Antibody Fv design against a Caedibacter taeniospiralis toxin

Target, the Caedibacter taeniospiralis toxin: MKFKYSEEKNSWLLEQRGIGFAEMITEIEKGNIIDIVMHTNQTRYPHQRVMRILCLGTVYCVPYVKETEDVFFLKTLYPSRKATKEYLRQLKEE

Starting Fv, numbered sequentially along each chain: VH: EVQLLESGGGLVQPGGSLRLSCAASGFTFRSYGMSWVRQAPGKGLEWVSAIGPNSGFIYYADSVKGRFTISRDNSKNTLYLQMNSLRAEDTAVYYCAKYLFLLDYWGQGTLVTVSS VL: DIQMTQSPSSLSASVGDRVTITCRASQSISDYLNWYQQKPGKAPKLLIYAASKLRSGVPSRFSGSGSGTDFTLTISSLQPEDFATYYCQQDYNFKPLTFGQGTKVEIK

A model of the two together, with the target as the first chain:
Amino acid sequence: MKFKYSEEKNSWLLEQRGIGFAEMITEIEKGNIIDIVMHTNQTRYPHQRVMRILCLGTVYCVPYVKETEDVFFLKTLYPSRKATKEYLRQLKEE
Amino acid sequence: EVQLLESGGGLVQPGGSLRLSCAASGFTFRSYGMSWVRQAPGKGLEWVSAIGPNSGFIYYADSVKGRFTISRDNSKNTLYLQMNSLRAEDTAVYYCAKYLFLLDYWGQGTLVTVSS
Amino acid sequence: DIQMTQSPSSLSASVGDRVTITCRASQSISDYLNWYQQKPGKAPKLLIYAASKLRSGVPSRFSGSGSGTDFTLTISSLQPEDFATYYCQQDYNFKPLTFGQGTKVEIK
């Protein structure tokens, strides 16, 4: 797997949210992808799928596009309280 | 190069159990999901189950829910399918496949025959 | 569940023919449609992903098109090695992943 992203977007994420794409890539390589879903707004964000990444107890949503079978462009990242709650509930039921 | 080698198929009576294994090499196993797909003789492909990296998610087809258990051992680069309460309709070639974004690499399959 | 319906179930064709296989999804799947080729006694091989992108090493005579619910696989000039069964598969939703029932391409 190879990852690309906008350096400008990464700088913005680090400044505004305290976390960037490097942290997501690290978790992806560790196997901490807990789900993959389609972007809910396919009209505005066609062809985007969203990785749900577990990082330090929080589930992050990372929209991406597939450039090749092996190269992924990461669009952004944001935490999801809904996805975190769903994941933790799923763990308790096991 | 990616290699997937299934084993553990054979002849079993209805109601019996069988465990399939899939040995993986040529990629970082723990970073990818895995899937089982089966094909009954002369029939099409049917997805059976999938497991996420580090078992982050586990899903089953309705036809096997409660009877089959997918698992993985990342220290041995091995995928498993425990099949219990087997039925005649479970007779198929079982393929393991590398899965996270695509079912891009498939093993050659192992035959499971459920017959009295 | 997303049902995938292929048409035709089988066809007979000659070397050099243009062959078209269709696949319909029961709901929109955007471009999340893959095509596989399977020869007797062998595992399926991925040909096309994302409806129209050729996997590395797949001959350019193969092409895919479509978006939403209706998709086609086209072989522009059928070769002897292309006689096989072809499956479409959606990966819009992986609970479950679903395949079409297959299209067998036979020599006339």
């Amino acid at each position: 797997m190879k990852f690309k992203y906008s350096e400008e977007k990464n700088s913005w994420l680090l400044e505004q949210r305290g976390i960037g794409f490097a942290e997501m890539i690290t978790e992806i390589e560790k196997g901490n992808i807990i789900d993959i879903v389609m972007h809910t707004n396919q009209t505005r964000y066609p062809h985007q799928r969203v990785m749900r990444i577990l990082c330090l107890g929080t589930v992050y949503c990372v929209p991406y596009v597939k450039e090749t079978e092996d190269v992924f462009f990461l669009k952004t990242l944001y935490p999801s309280r809904k996805a975190t709650k769903e994941y933790l509930r799923q763990l308790k039921e096991e | 190069e990616v290699q997937l080698l299934e084993s553990g198929g054979g002849l079993v009576q209805p109601g019996g159990s069988l465990r399939l294994s899939c040995a993986a090499s040529g990629f970082t196993f723990r970073s990818y999901g895995m899937s089982w797909v089966r094909q009954a003789p002369g029939k099409g492909l049917e997805w059976v189950s999938a497991i996420g990296p580090n078992s982050g998610f586990i899903y089953y087809a309705d036809s096997v829910k409660g009877r089959f258990t997918i698992s993985r051992d990342n220290s041995k680069n091995t995928l498993y399918l425990q099949m219990n309460s087997l039925r005649a309709e479970d007779t198929a070639v079982y393929y393991c496949a590398k899965y996270l974004f695509l079912l891009d690499y498939w093993g050659q399959g192992t035959l499971v025959t459920v017959s009295s | 569940d997303i049902q995938m319906t292929q048409s035709p179930s089988s066809l007979s064709a000659s070397v050099g023919d243009r062959v078209t296989i269709t696949c319909r999804a029961s709901q929109s799947i955007s471009d999340y449609l893959n095509w596989y080729q399977q020869k007797p006694g062998k595992a399926p091989k991925l040909l096309i992903y994302a409806a129209s992108k050729l996997r590395s090493g797949v001959p350019s005579r193969f092409s895919g098109s479509g978006s939403g619910t209706d998709f086609t696989l086209t072989i522009s000039s059928l070769q002897p090695e292309d006689f096989a069964t072809y499956y479409c598969q959606q990966d819009y939703n992986f609970k479950p992943l679903t395949f079409g029932q297959g299209t067998k391409v036979e020599i006339k």

All structures and binding effects described here are predicted by computation rather than measured in a laboratory.

The first candidate, light Y49N, is predicted to bind worse than the starting design. This framework tyrosine lies against target K66, T68 and E69 and hydrogen bonds to the E69 backbone. The shorter asparagine probably cannot cover that surface, but the candidate has no reliable pose to confirm it.

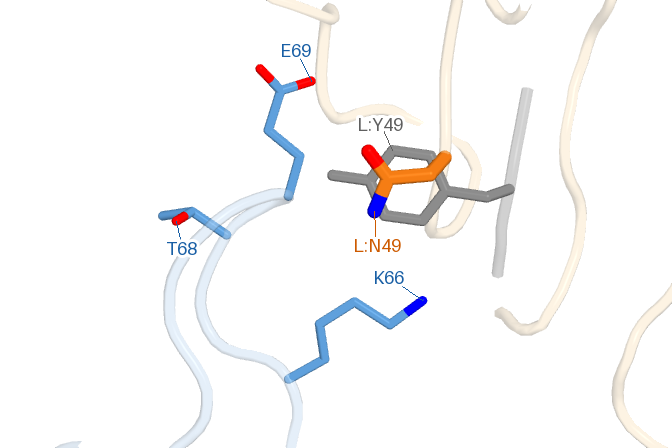
Light Y49N near target K66, T68 and E69, with the old side chain gray, the new one orange and target residues blue. Each close-up shows one of several predicted models, with close polar atoms joined by dashes; some don't hold up in repeat predictions, and the text doesn't count them.

Heavy P53L/L102F with light F94H is a far poorer predicted binder. The original residues touch, respectively, target G31, the K66 and E69 pair, and I36. The new complex is too uncertain to show which change matters.

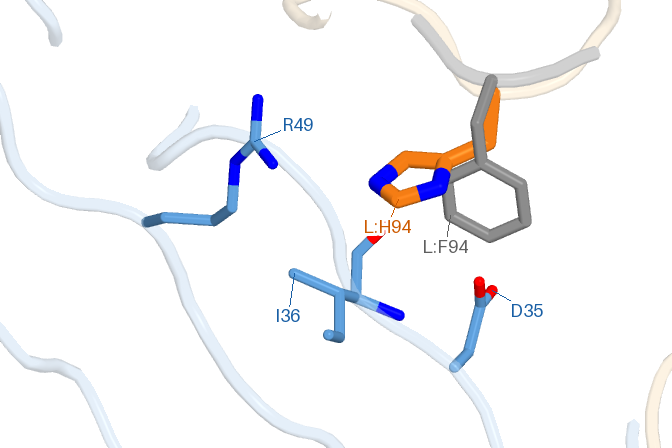
Light F94H, laid onto the earlier pose, near target D35, I36 and R49.

Heavy P53L alone is also predicted to bind far worse, so it could account for the preceding loss. The compact CDR-H2 proline rests against target G31. Leucine may crowd that spot or alter the loop's shape, though the pose is again uncertain.

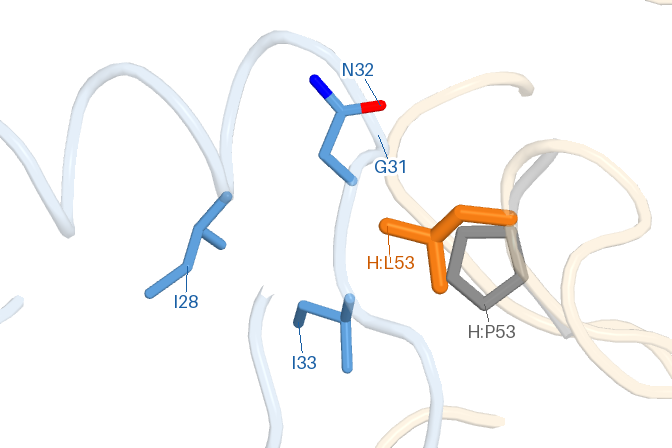
Heavy P53L near target I28, G31, N32 and I33.

Combining heavy S31R/L100I with light Y49I gives a poorer predicted binder. The mutations replace a serine bonded to the target E29 backbone, a leucine touching target I33, and the framework tyrosine. No dependable pose emerges, and their effects cannot be separated.

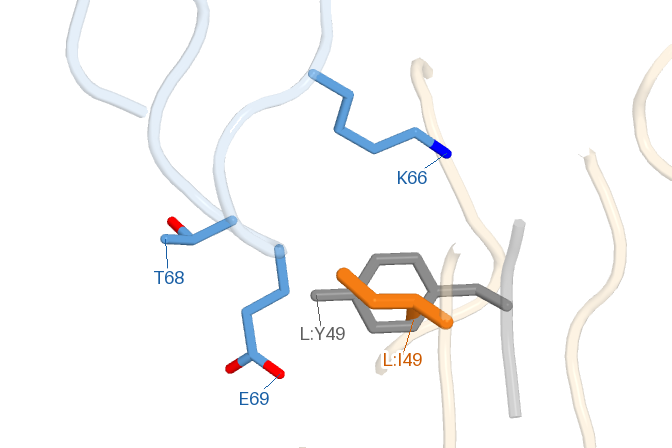
Light Y49I near target K66, T68 and E69.

With heavy F101D, the Fv is predicted to bind far better. The CDR-H3 phenylalanine sits among target I36, M51, Y64 and F72, whereas aspartate hydrogen bonds to Y64 and forms a salt bridge with target K66. Neighboring heavy L100 gains contact with F72, while light Y32 loses target H47. Satisfying the polar groups beside this hydrophobic patch appears to be worth more than the ring's contacts. This becomes the working design.

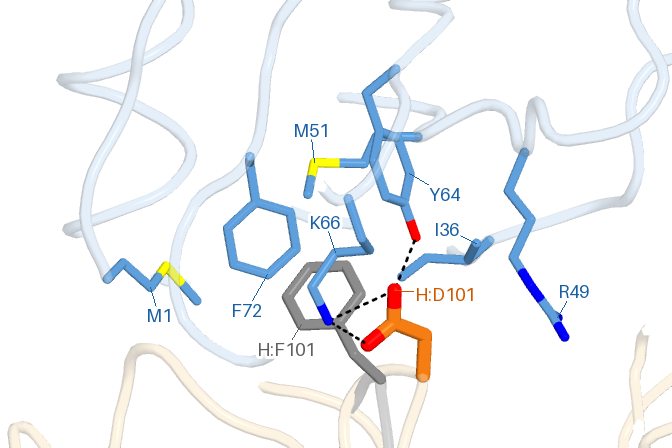
Heavy F101D among target I36, R49, M51, Y64, K66 and F72.

Heavy L100D/D104L plus light Y49R is predicted to bind far worse than the working design, and the pose shifts. Heavy residue 100 leaves target I33, I36 and F72 for a salt bridge with target K92, and light residue 49 loses target T68 and E69. Heavy D104L removes a negative charge near target D70, but any benefit is probably outweighed by placing a charge at a hydrophobic site and losing the tyrosine.

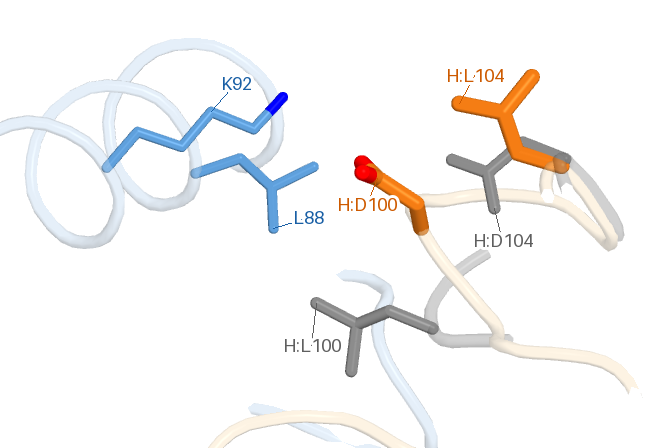
Heavy L100D/D104L, with the old binder laid onto the new pose, near target L88 and K92.

A much poorer predicted binder comes from heavy S31G/Y32F/F57L. In CDR-H1, glycine loses the serine's hydrogen bond to the target E29 backbone, and phenylalanine still touches target M1 but lacks the hydroxyl to bond with its backbone. Heavy L57 keeps target D35 and adds I34 and Q90. The missing hydrogen bonds are a plausible cause.

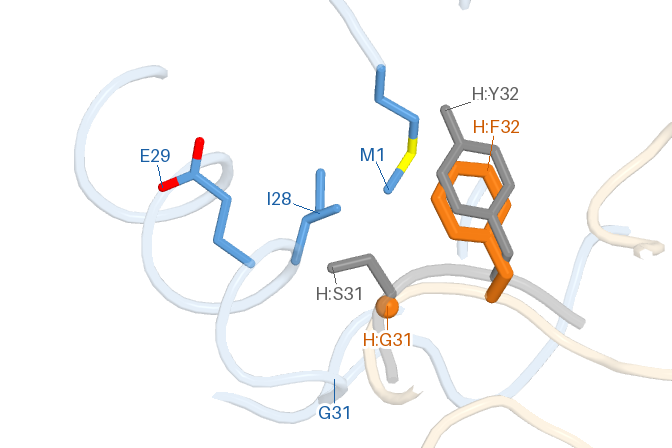
Heavy S31G/Y32F near target M1, I28, E29 and G31.

Heavy S31V/N54Q together with light F94L is predicted to bind far worse. Valine touches target E29 without the hydrogen bond, and glutamine keeps the bond to the target K30 backbone but loses the one to G31. Light L94 only grazes target I36 and R49, which the phenylalanine covers. These losses may add up.

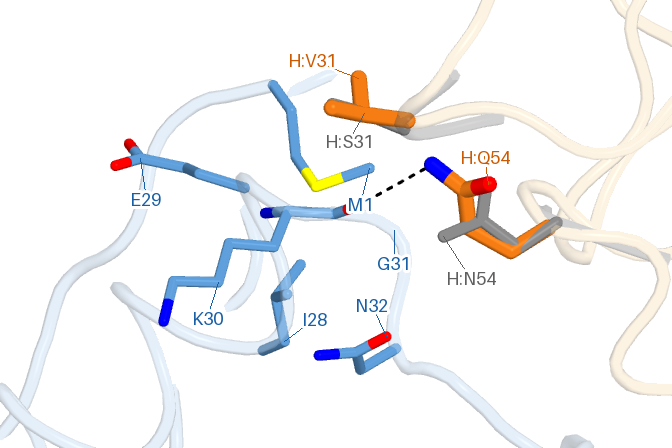
Heavy S31V/N54Q near target M1, E29, K30, G31 and N32.

Heavy S31W/G56S with light Y32F is predicted to bind about as well as the working design, which stays in place. Tryptophan preserves the bond to the target E29 backbone, so a large residue can fit here. Heavy S56 adds bonds to the backbone of target I33 and I34, while light F32 loses the tyrosine's bond to target Q42. Gains and losses may cancel.

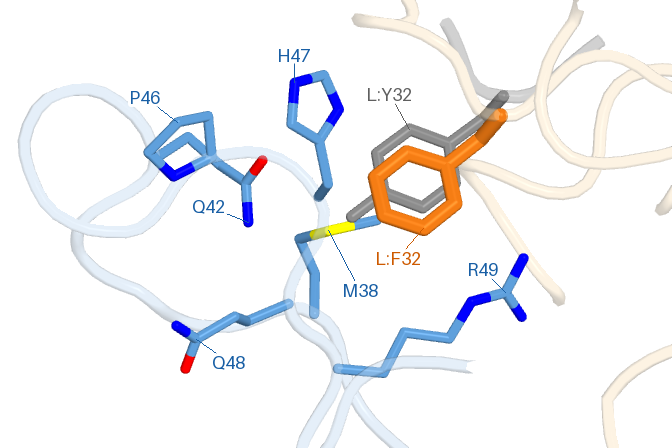
Light Y32F near target M38, Q42, H47 and R49.

The candidate carrying heavy Y32I and light S56T/D91E is a poorer predicted binder. Light T56 keeps the bonds to target E69, and light E91 keeps the salt bridge to target R49. However, isoleucine loses the bond to the target M1 backbone, heavy S31 loses its bond to target E29, and light F94 leaves target I36 and R49. These disruptions may explain the decline.

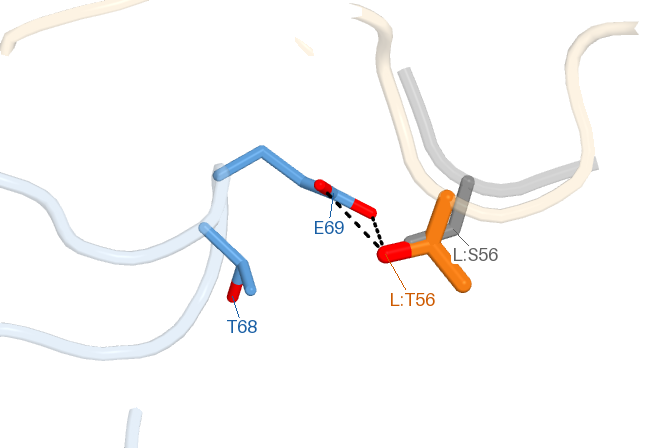
Light S56T near target T68 and E69.

Heavy G56Y with light Y32T/P96S is predicted to bind better and becomes the working design. Where glycine only brushes target I33 and I34, the CDR-H2 tyrosine spreads across N32, I33, I34, L54 and Y87. Light T32 keeps target M38 but gives up Q42 and R49, and light S30 picks up a bond to Q42. Light residue 96 has no lasting contact in either form. The broader coverage by heavy Y56 is the likeliest benefit, although it is not tested alone.

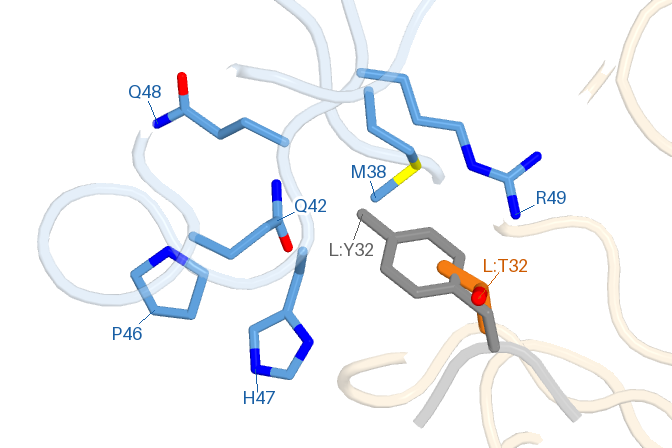
Light Y32T near target M38, Q42, H47 and R49.

Heavy L100F leaves predicted binding essentially unchanged and is not kept at this stage. Phenylalanine retains the leucine's contacts with target I33, I36 and F72 and reaches M1, I28 and M51 as well. The patch accommodates a ring, but the contacts do not explain why it brings no gain.

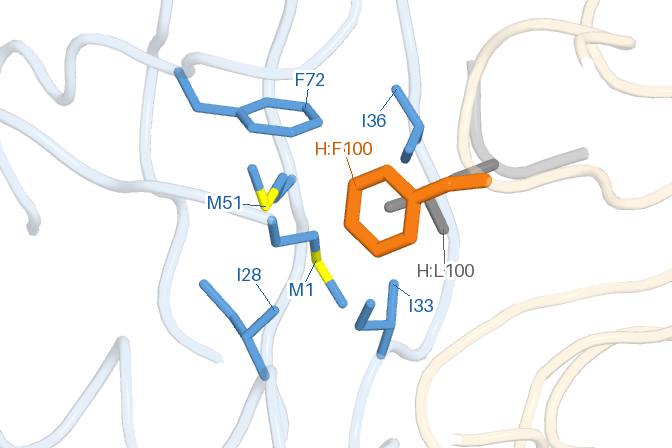
Heavy L100F among target M1, I28, I33, I36, M51 and F72.

Heavy D101F alongside light T32D/K53R is predicted to bind far worse. The phenylalanine returns to its hydrophobic contacts, giving up the bond to target Y64 and the salt bridge to K66. Light D32 gains a salt bridge with target R49, and light R53 bonds to the target backbone at E67 instead of K66. Given the earlier single mutation, losing heavy D101 is probably the main cost.

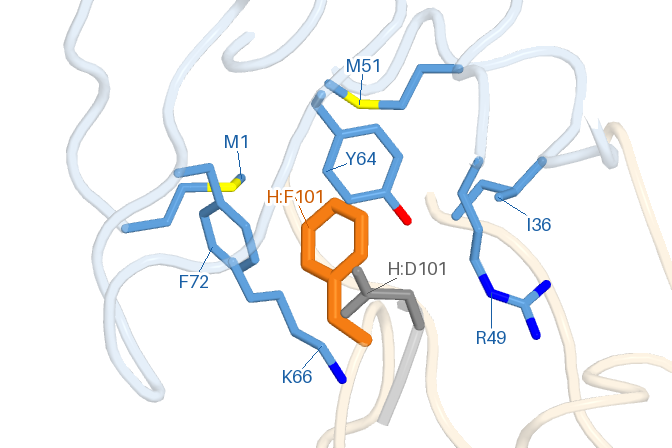
Heavy D101F among target I36, R49, M51, Y64, K66 and F72.

Heavy F57Y/Y59R with light Y92F is an about equally good predicted binder and is set aside. The swapped rings keep their partners, target D35 for heavy residue 57 and target M38 for light residue 92. Heavy R59 forms no stable salt bridge with D35, which the tyrosine only skims.

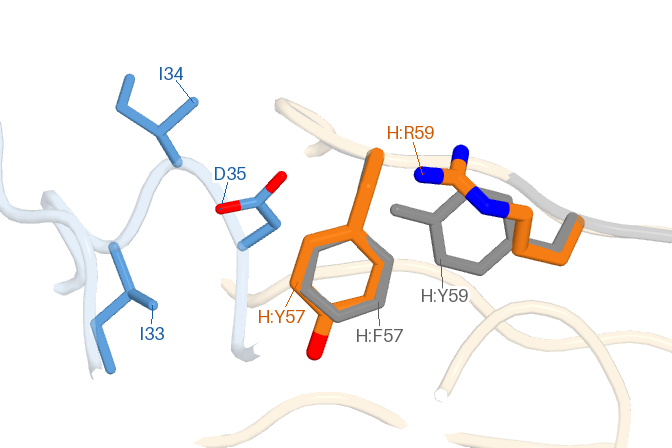
Heavy F57Y/Y59R near target I33, I34 and D35.

Predicted binding is also about the same for heavy F57I with light Y92L/F94Q, so the working design stands. Heavy I57 touches target I34 instead of D35, and light L92 still meets target M38. Light Q94 loses target V37 and R49 but keeps I36 and bonds to its backbone, which may compensate. None of these positions seems to require a ring.

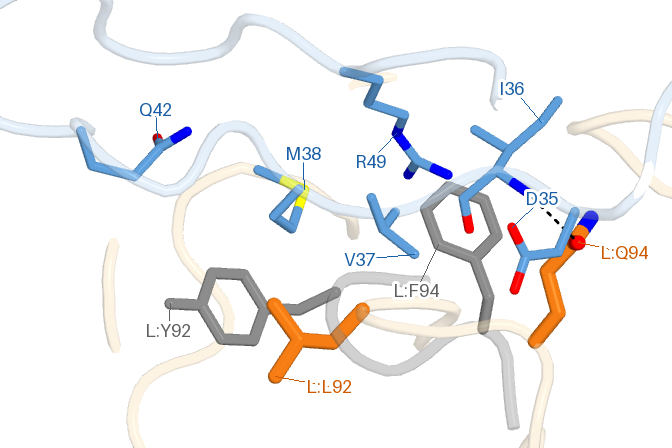
Light F94Q/Y92L near target I36, V37, M38 and R49.

Heavy Y99F/L100F with light Y92M is a better predicted binder and takes over as the working design. Heavy F100 again extends across the hydrophobic patch, while heavy residue 99 has no persistent contact before or after. Light M92 touches target M38 more lightly than tyrosine does, and light D91 replaces heavy D101 in making a backbone hydrogen bond to target R49. Since heavy L100F alone is neutral, the gain appears to need at least one companion mutation, for reasons the contacts leave unclear.

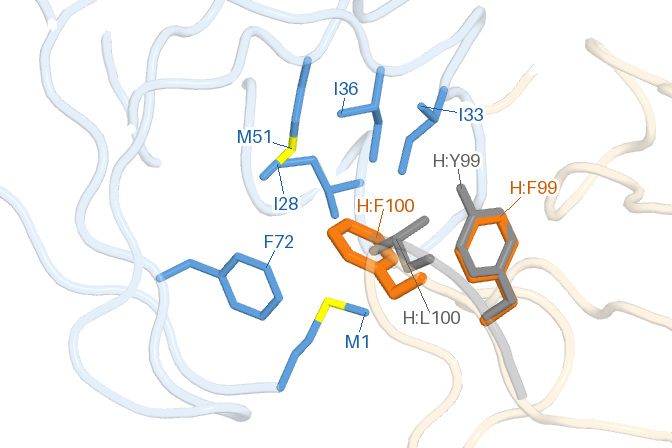
Heavy L100F/Y99F near target M1, I28, I33, I36, M51 and F72.

With heavy Y32V/P53W/D101S, the Fv is predicted to bind far worse. Valine loses target M1, and serine gives up the bond to target Y64 and the salt bridge to K66. Tryptophan adds target I33 and I36 to the proline's contact with G31, but heavy S31 and N54 lose their bonds to target E29 and N32, respectively. The extra bulk may displace these neighbors, compounding the loss of the aspartate.

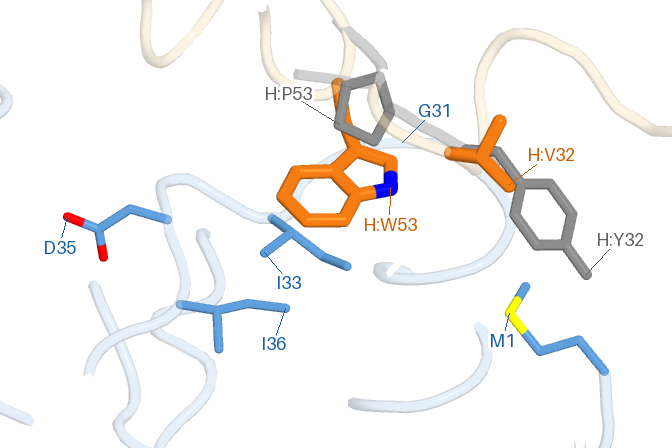
Heavy P53W/Y32V near target M1, G31, I33 and I36.

Heavy F99Y/F100L/D104S yields a poorer predicted binder. It undoes the two recent heavy mutations, withdrawing residue 100 from target M1, I28 and M51. Serine removes the like charge near target D70 but only skims E69, and light S56 loses its bonds to E69. New salt bridges, from heavy D101 to target R49 and light R55 to E69, apparently do not compensate.

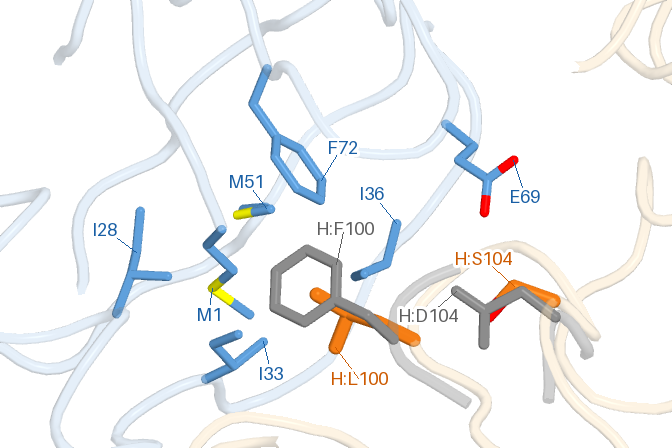
Heavy F100L/D104S near target M1, I28, M51, E69 and F72.

The best design overall carries heavy G56Y/Y99F/L100F/F101D and light Y32T/Y92M/P96S. It has a confidently modelled interface and is predicted to bind far better than the start.

Its sequence: VH: EVQLLESGGGLVQPGGSLRLSCAASGFTFRSYGMSWVRQAPGKGLEWVSAIGPNSYFIYYADSVKGRFTISRDNSKNTLYLQMNSLRAEDTAVYYCAKFFDLLDYWGQGTLVTVSS VL: DIQMTQSPSSLSASVGDRVTITCRASQSISDTLNWYQQKPGKAPKLLIYAASKLRSGVPSRFSGSGSGTDFTLTISSLQPEDFATYYCQQDMNFKSLTFGQGTKVEIK

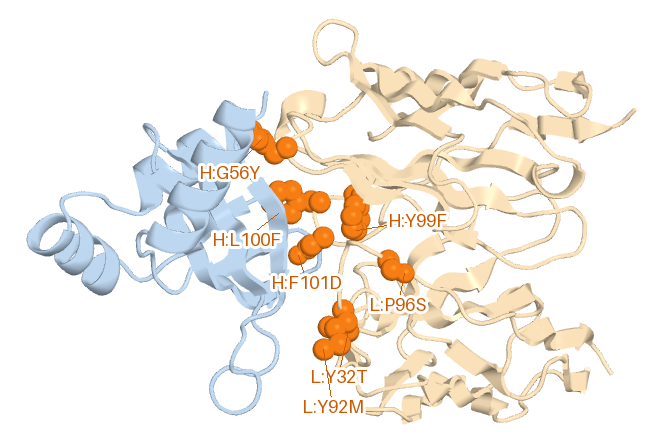
The whole final complex, with the target pale blue, the binder pale orange and side chains that differ from the start as orange spheres.

The predictions most clearly favor aspartate at heavy 101, paired with target Y64 and K66. Beside it, heavy 100 suits leucine or phenylalanine against target I33, I36 and F72. They also favor, in combination with other mutations, a broad tyrosine at heavy 56 reaching target L54 and Y87. Around this core, better predicted binders keep proline at heavy 53, hydrogen bond donors at heavy 31, 32 and 54 facing the target backbone, tyrosine at light 49 against target T68 and E69, and an acid at light 91 for target R49. Heavy 57 and light 92 tolerate varied hydrophobic residues, and light 94 accepts phenylalanine or glutamine.

The changes to avoid, on these predictions, are losing the heavy 101 carboxylate, enlarging heavy 53 and replacing light Y49. Evidence from combined mutations also argues against charging heavy 100 or stripping the CDR-H1 hydrogen bonds. Heavy D104 remains close to target D70, but neither candidate that removes this like charge is a better predicted binder.